A binder for this site on the septum site-determining protein MinC, from Bacillota, faces a mixed chemical problem. The surface combines greasy leucines, valines and an isoleucine on β-strands with acidic and basic side chains nearby. Covering nonpolar surface is generally favorable, but any charge that gets covered along with it loses water and needs a partner.

The target sequence, which may be a single domain of the protein: MRVPAPAPARRRRLTPSERPALLVRGTVRSGRQIRHNGDVIVLGDVNPGGQVVAAGDVVVMGTLRGMVHAGATGEHTAVVAAFRLAPTQLRIANYLARPPEEPGGHPEYPELALVRDGVVVVRPLGPSVLPDLGPAPLRSNRR

The starting design, an 88-residue helical minibinder: QEFELFFENLKKIFKNGGIDKEIIKILKKINKIFKKYVDGFLPEGEDIPISFKNLEEDDDDPEKFKKNFEEALEFFKKFLKENFGIEQ

Structure prediction before any mutation:
């Protein structure tokens, strides 16, 4: 007879900074919206038409093809990480990422979006010898 | 399937060259997210694996950081499999 391991239980009310991350099992499909006042982890993909809105960081352990909004309460240091970033819309705090003209070029590494100097940039989570995927000279734009 | 590749590709970070300080900061941030999730399941006062705590230290020895990060990552992956029935 096997005694089942009890799941840990948290009985105290957590402050906002202590709130656990929300874990979403499976793919966020079209028409589904995930909203959480904290960090969000998706164990799957976010399909076109799927939406993830988090007050903190977002980690997608798959391909992000839908909408994501990290740092939705104004936290501009929030990040979005995914196995692949191909979103229909990506926003960190009040900064909207521009769609890349081509996907990330680093199939061996997850991708990261963060705010740098008031602009959302995408880079690989990999060695510094890999080129950044940011908007700078490759997408030269006066605006 | 892709969540397994996510973990494997994170481990590849250490195989393909040196790790810069920006990557270390980001991996610490990811570790904090994982730690916050696991800690939310632990009773107050229970310890999480030491590797999660060691990653919060200011010691940036690349080999020590790699060992601790890989241990924390493996714990988190195992934790997900055991607590949410996630297939390998």
């Amino acid at each position: 007879m096997r005694v089942p391991a009890p799941a840990p239980a948290r009985r105290r009310r957590l402050t906002p900074s202590e709130r656990p991350a929300l874990l979403v099992r499976g793919t966020v499909r079209s028409g589904r919206q995930i909203r959480h006042n904290g960090d969000v982890i998706v164990l799957g993909d976010v399909n076109p038409g799927g939406q993830v809105v988090a007050a903190g960081d977002v980690v997608v352990m798959g391909t992000l093809r839908g909408m994501v909004h990290a740092g939705a309460t104004g936290e501009h240091t929030a990040v979005v990480a995914a196995f692949r970033l191909a979103p229909t819309q990506l926003r960190i705090a009040n900064y909207l990422a521009r769609p890349p003209e081509e996907p990330g070029g680093h199939p061996e590494y997850p991708e990261l979006a963060l705010v740098r100097d008031g602009v959302v940039v995408v880079r690989p989570l990999g060695p510094s010898v890999l080129p950044d995927l940011g908007p700078a000279p490759l997408r030269s734009n006066r605006r | 399937q892709e969540f397994e590749l996510f973990f494997e590709n994170l481990k590849k970070i250490f195989k393909n060259g040196g790790i810069d300080k920006e990557i270390i900061k980001i991996l610490k941030k990811i570790n904090k997210i994982f730690k916050k999730y696991v800690d939310g399941f632990l009773p107050e006062g229970e310890d999480i694996p030491i590797s999660f705590k060691n990653l919060e230290e200011d010691d940036d020895d690349p080999e020590k950081f790699k060992k601790n990060f890989e241990e924390a990552l493996e714990f988190f992956k195992k934790f997900l499999k055991e607590n949410f029935g996630i297939e390998q």

All structures and binding outcomes here were predicted by computer, and none was measured. Each mutant was built on and compared with the baseline, the best design up to that point.

## Mutant 1: p.Glu2Lys

The first mutation reversed a charge in the binder's helix 1. The starting design had no reliable placement on MinC, so Glu2 had no known partners. The swap was expected to make little difference to binding and was not kept. The mutant's placement was just as uncertain.

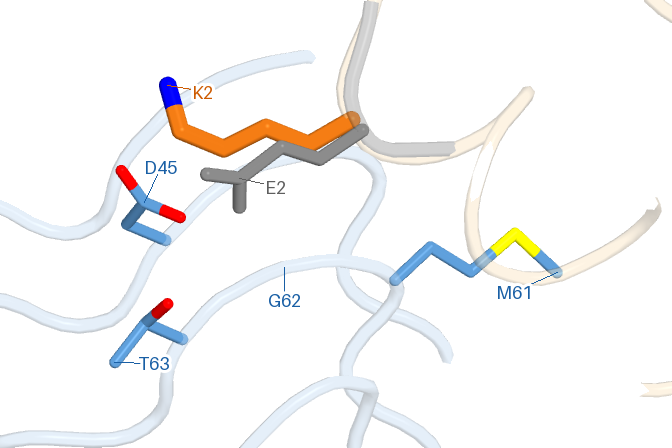
Close-up of p.Glu2Lys near target Asp45, Met61, Gly62 and Thr63, with the old side chain in gray, the new one in orange and target residues in blue. In every panel, a dashed line is a polar contact in that particular model; the description keeps to bonds found in a majority of the models.

## Mutant 2: p.Glu22Val

In helix 2, the acidic Glu22, also without assignable contacts, became a small branched hydrophobe. This was expected to hurt binding, and it was dropped. Losing the negative charge may have mattered, but neither design docked convincingly enough to show how.

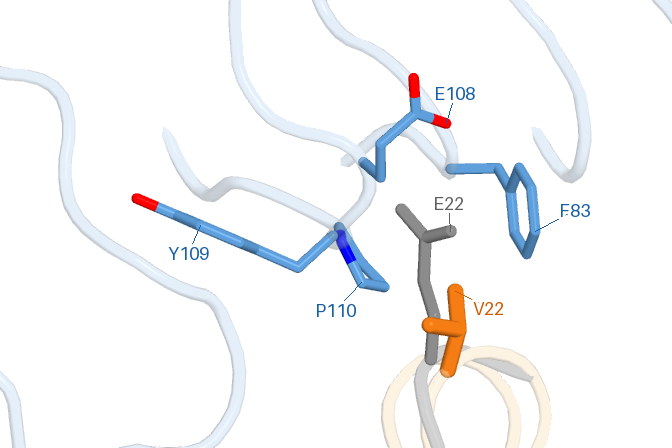
p.Glu22Val, with the old binder overlaid on the new pose, near target Phe83, Glu108, Tyr109 and Pro110.

## Mutant 3: p.Asp20Tyr

Asp20, in the loop before helix 2, was replaced by a large aromatic residue while its partners were still unknown. The mutation was expected to hurt, so the starting design remained the baseline. The mutant found no dependable pose either, leaving no contacts to explain the result.

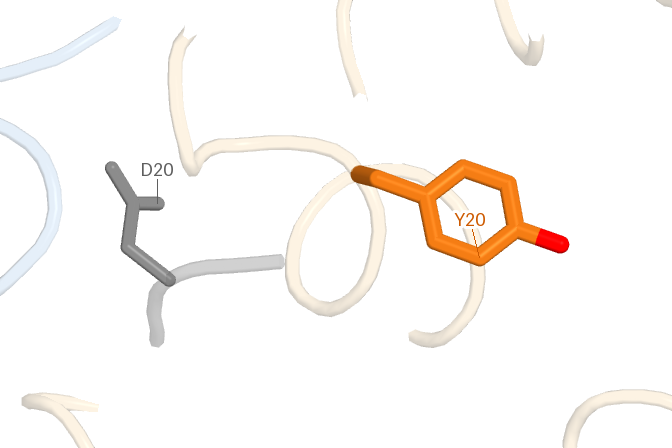
p.Asp20Tyr, with the old binder overlaid on the new pose and no target residue near enough to draw.

## Mutant 4: p.Gly85Ala

This mutation added a methyl group to Gly85 in helix 4, another residue with no established contacts. It was expected to help, and the mutant became the baseline. The binder now had a credible pose, in which Ala85 just grazed the target's Arg25. So light a touch explains little. Alanine favors helices more than glycine does, and it may have steadied this one.

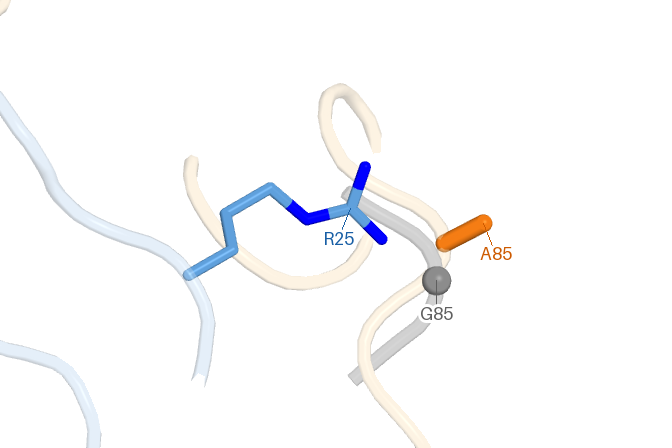
p.Gly85Ala beside target Arg25.

## Mutant 5: p.Asp20Thr

In the new baseline, the binder's Asp20 formed a salt bridge with target Arg123 and rested against Ser128. Replacing it with threonine was expected to hurt binding, and aspartate stayed. The mutant could no longer be placed with confidence. Threonine, like tyrosine before it, is uncharged, which suggests that the negative charge mattered here.

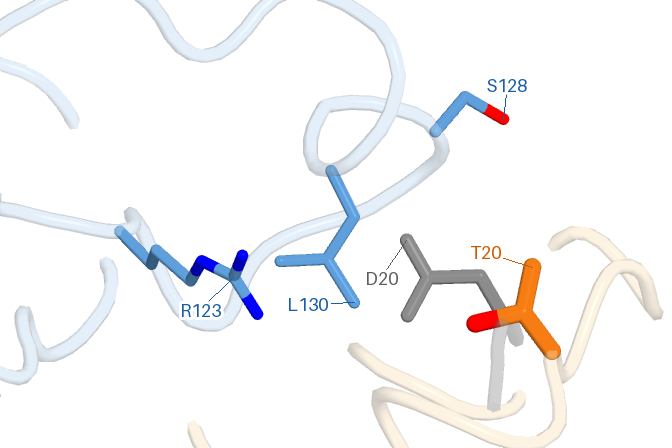
p.Asp20Thr with target Arg123, Ser128 and Leu130.

## Mutant 6: p.Ile26Val

Ile26 in helix 2 lay against the target's Leu112 and Leu125, and valine shortened it by one carbon. This small trim was expected to help a great deal and was carried forward.

Val26 touched the same leucines, but contacts appeared elsewhere: the binder's Asn9 met target Glu108 and Tyr109, and its Glu22 met target Leu114. The smaller side chain may have let the helices settle more closely while keeping the spot hydrophobic.

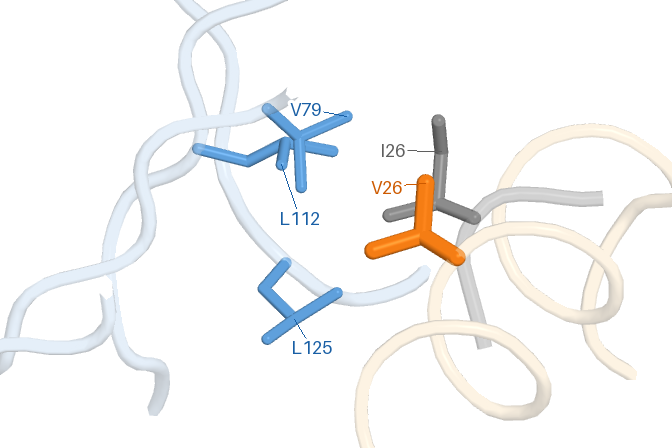
p.Ile26Val among target Val79, Leu112 and Leu125.

## Mutant 7: p.Glu22Tyr

The binder's Glu22 now leaned on target Leu114 and formed salt bridges with Arg116 and Arg123. Tyrosine in its place was expected to hurt badly and was rejected. No trustworthy pose remained. A ring can cover a leucine, but it probably could not make up for the lost pairing with the arginines.

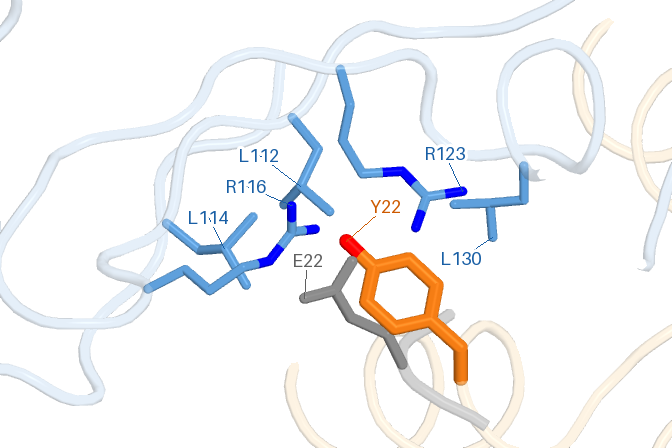
p.Glu22Tyr, overlaid on the baseline pose, near target Leu114, Arg116 and Arg123.

## Mutant 8: p.Glu22Arg

The same glutamate, with its contacts to target Leu114, Arg116 and Arg123, next became arginine. Again the change was expected to hurt severely, and Glu22 was retained. The docking became uncertain, plausibly because a positive charge would face the target's own arginines. Valine, tyrosine and arginine differ widely in shape, but all lack the carboxylate.

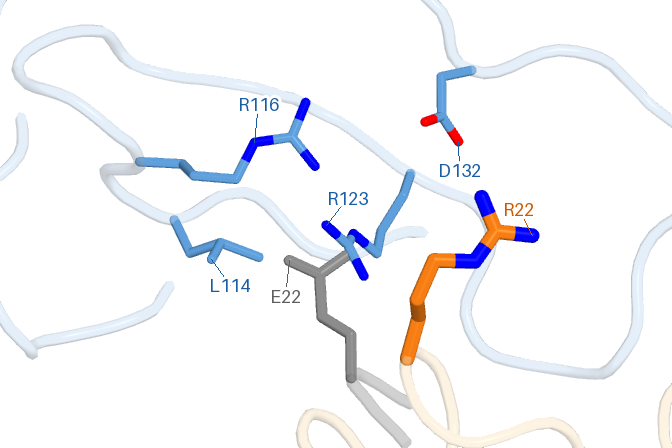
p.Glu22Arg with target Leu114, Arg116, Arg123 and Asp132.

## Mutant 9: p.Lys29Tyr

Farther along helix 2, Lys29 paired with target Asp57, hydrogen-bonded to the backbone of Thr77 and lay across Val79. Exchanging it for tyrosine was expected to hurt greatly, so the baseline stood. This mutant also lacked a reliable pose. Lysine likely suited the spot because it offers both a flexible hydrocarbon stem for the valine and a positive tip for the aspartate.

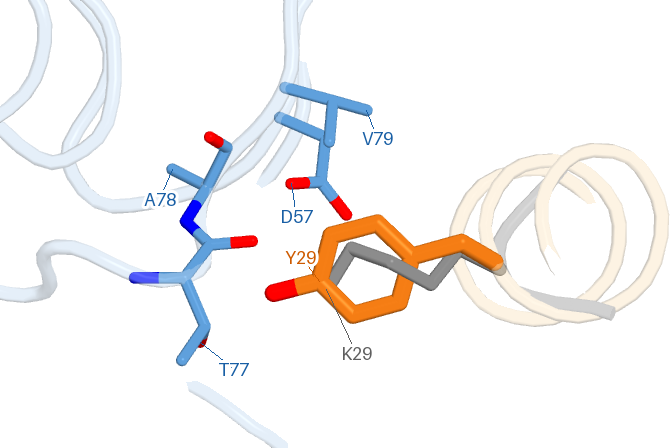
p.Lys29Tyr, overlaid on the baseline pose, near target Asp57, Thr77 and Val79.

## Mutant 10: p.Phe76Met

Phe76 in helix 4 only brushed the target's Ile41 and Met61. Methionine, still hydrophobic but more flexible, was expected to leave binding about the same and was not adopted. Met76 made no persistent contact with MinC, so the ring's glancing contacts had apparently contributed little.

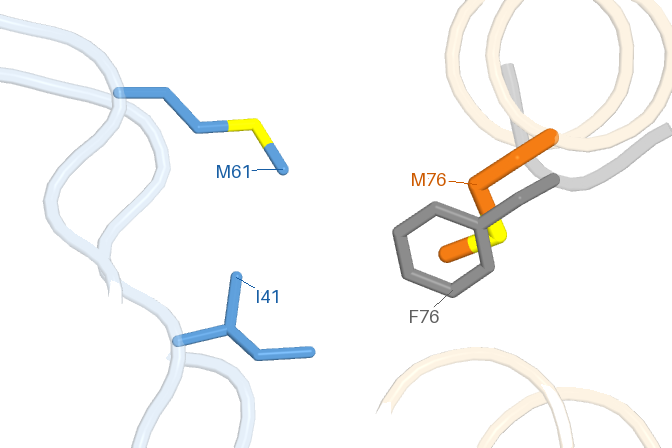
p.Phe76Met near target Ile41 and Met61.

## Mutant 11: p.Asn9Gly

Asn9 in helix 1 pressed against the target loop of Glu108, Tyr109 and Pro110, and glycine removed its side chain altogether. The mutation was expected to help, and it joined Ala85 and Val26 in the baseline.

Gly9 touched the same loop only faintly. Asparagine may have crowded it, or covered a polar amide without gaining a hydrogen bond. Either way, a contact in a model need not be a favorable one.

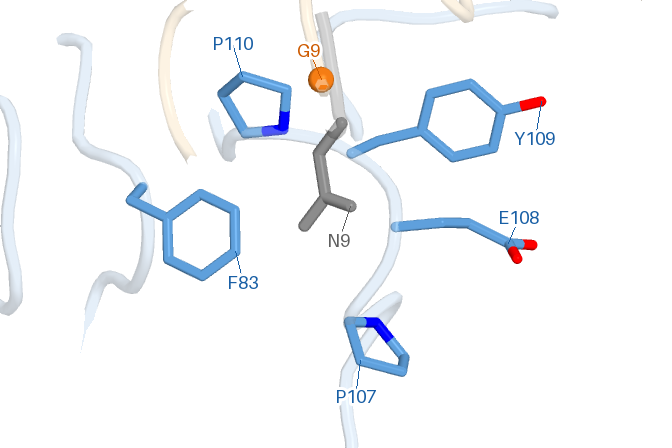
p.Asn9Gly beside target Phe83, Glu108, Tyr109 and Pro110.

## Mutant 12: p.Lys15Asp

Lys15 in helix 1 had no lasting contact with the target. Reversing its charge was expected to be roughly neutral for binding, and the baseline was unchanged. Asp15 found no partner either, which probably explains the tolerance.

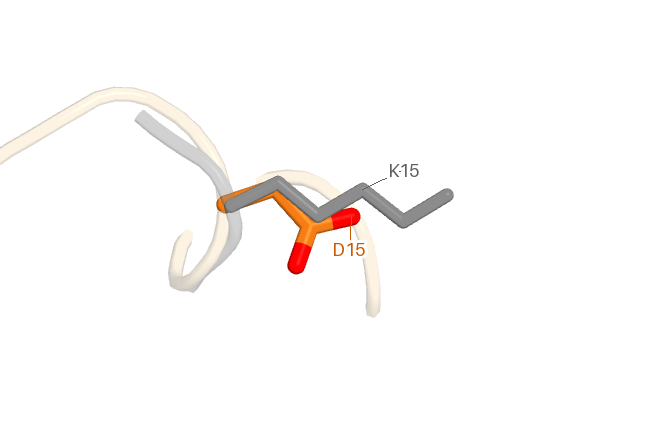
p.Lys15Asp, with no target residue close enough to draw.

## Mutant 13: p.Ile33Asp

Ile33 in helix 2 nestled against the target's Asp39, Ile41 and Asp57. An aspartate here was expected to hurt heavily and was discarded.

Asp33 still touched Asp39, but it put a negative charge close to both target aspartates and gave up Ile41. The whole pose shifted. Binder residues Ile13, Ile23 and Leu27 picked up target Leu130, Gly126 and Leu125, respectively, while binder Tyr37 left Ala21 and binder Leu80 left Met61. Repulsion and lost hydrophobic packing probably both contributed.

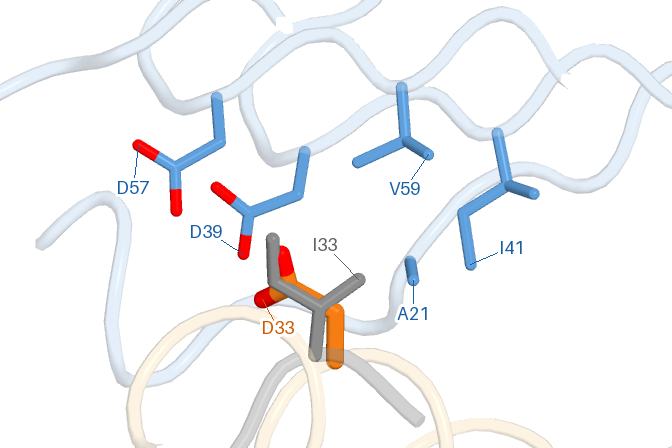
p.Ile33Asp among target Asp39, Ile41, Asp57 and Val59.

## Mutant 14: p.Glu2Pro

In the docked baseline, the binder's Glu2 touched target Gly62 and sat near the like charge of Asp45. With proline there, no appreciable change in binding was expected, and the mutation was left behind. Pro2 contacted target Gly44 instead. Removing the like charge brought no clear benefit, perhaps because a residue at the chain's tip can stay solvated.

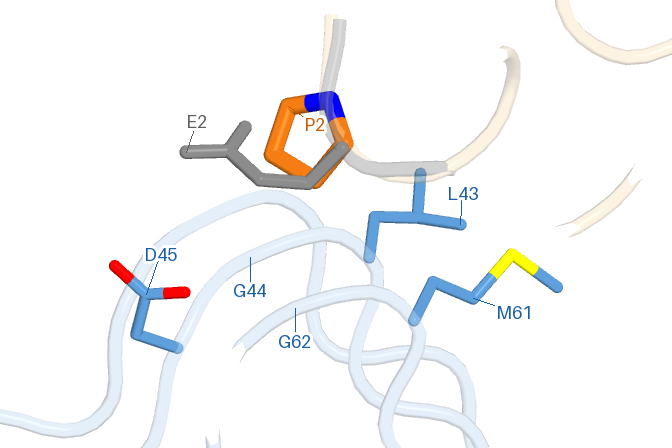
p.Glu2Pro near target Gly44, Asp45 and Gly62.

## Mutant 15: p.Ile24Lys

Ile24 belonged to helix 2 but did not consistently touch MinC. Making it a lysine was expected neither to help nor to hurt much, so isoleucine stayed. Lys24 also remained clear of the target. The binder's Gly18 gained a backbone hydrogen bond to target Ser128, apparently to little effect.

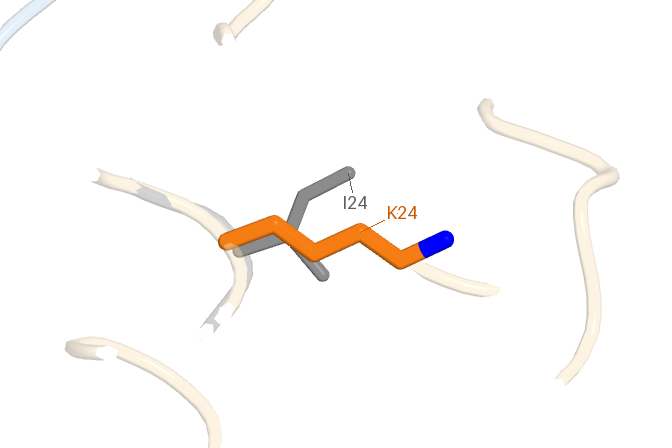
p.Ile24Lys, with no target residue within drawing range.

## Mutant 16: p.Leu10Tyr

Leu10 in helix 1 sat against the target's Pro110 and Leu125. Enlarging it to tyrosine was expected to hurt substantially, and leucine was kept. Tyr10 reached the same residues, so the contacts alone do not explain the loss. The space may have been too tight for the ring or too nonpolar for its hydroxyl.

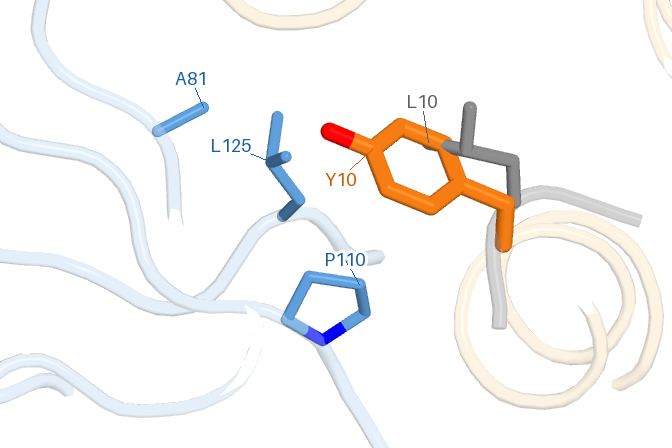
p.Leu10Tyr with target Ala81, Pro110 and Leu125.

## What the predictions favor on MinC

The best design overall was p.Asn9Gly/p.Ile26Val/p.Gly85Ala. It had a confidently modelled interface and was expected to bind far better than the starting design.

Its sequence: QEFELFFEGLKKIFKNGGIDKEIIKVLKKINKIFKKYVDGFLPEGEDIPISFKNLEEDDDDPEKFKKNFEEALEFFKKFLKENFAIEQ

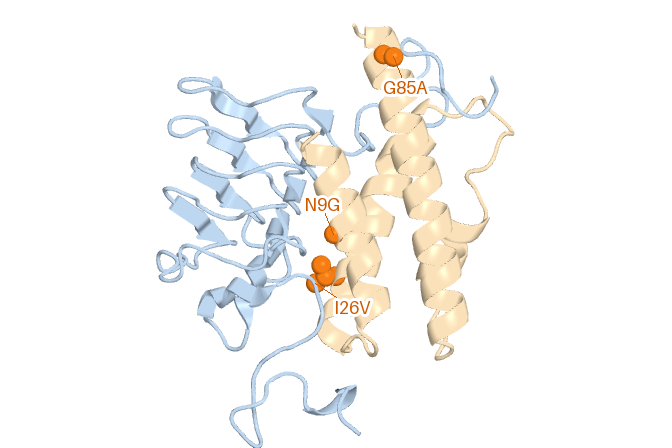
The final complex, with MinC in pale blue, the binder in pale orange and the side chains that differ from the start as orange spheres.

The predictions favored a closely fitted hydrophobic center. Binder Leu10 and Val26 shared target Leu125, and Ile33 covered target Ile41. Around them, binder Phe3, Phe6, Phe7, Phe34 and Leu80 gathered on target Met61, while Tyr37 and Glu87 engaged target Arg25, although those binder positions were never varied.

At the edges, the predictions favored complementary charges: acids at binder positions 20 and 22 facing the target's Arg123 and Arg116, and lysine at 29 facing its Asp57. Small residues were preferred at 9 and 26, and alanine over glycine at 85. Positions 2, 15, 24 and 76 tolerated the substitutions tried.

The changes to avoid, by these predictions, were removing the paired charges, placing an acid at 33 between the target's aspartates, and putting a bulky tyrosine at 10.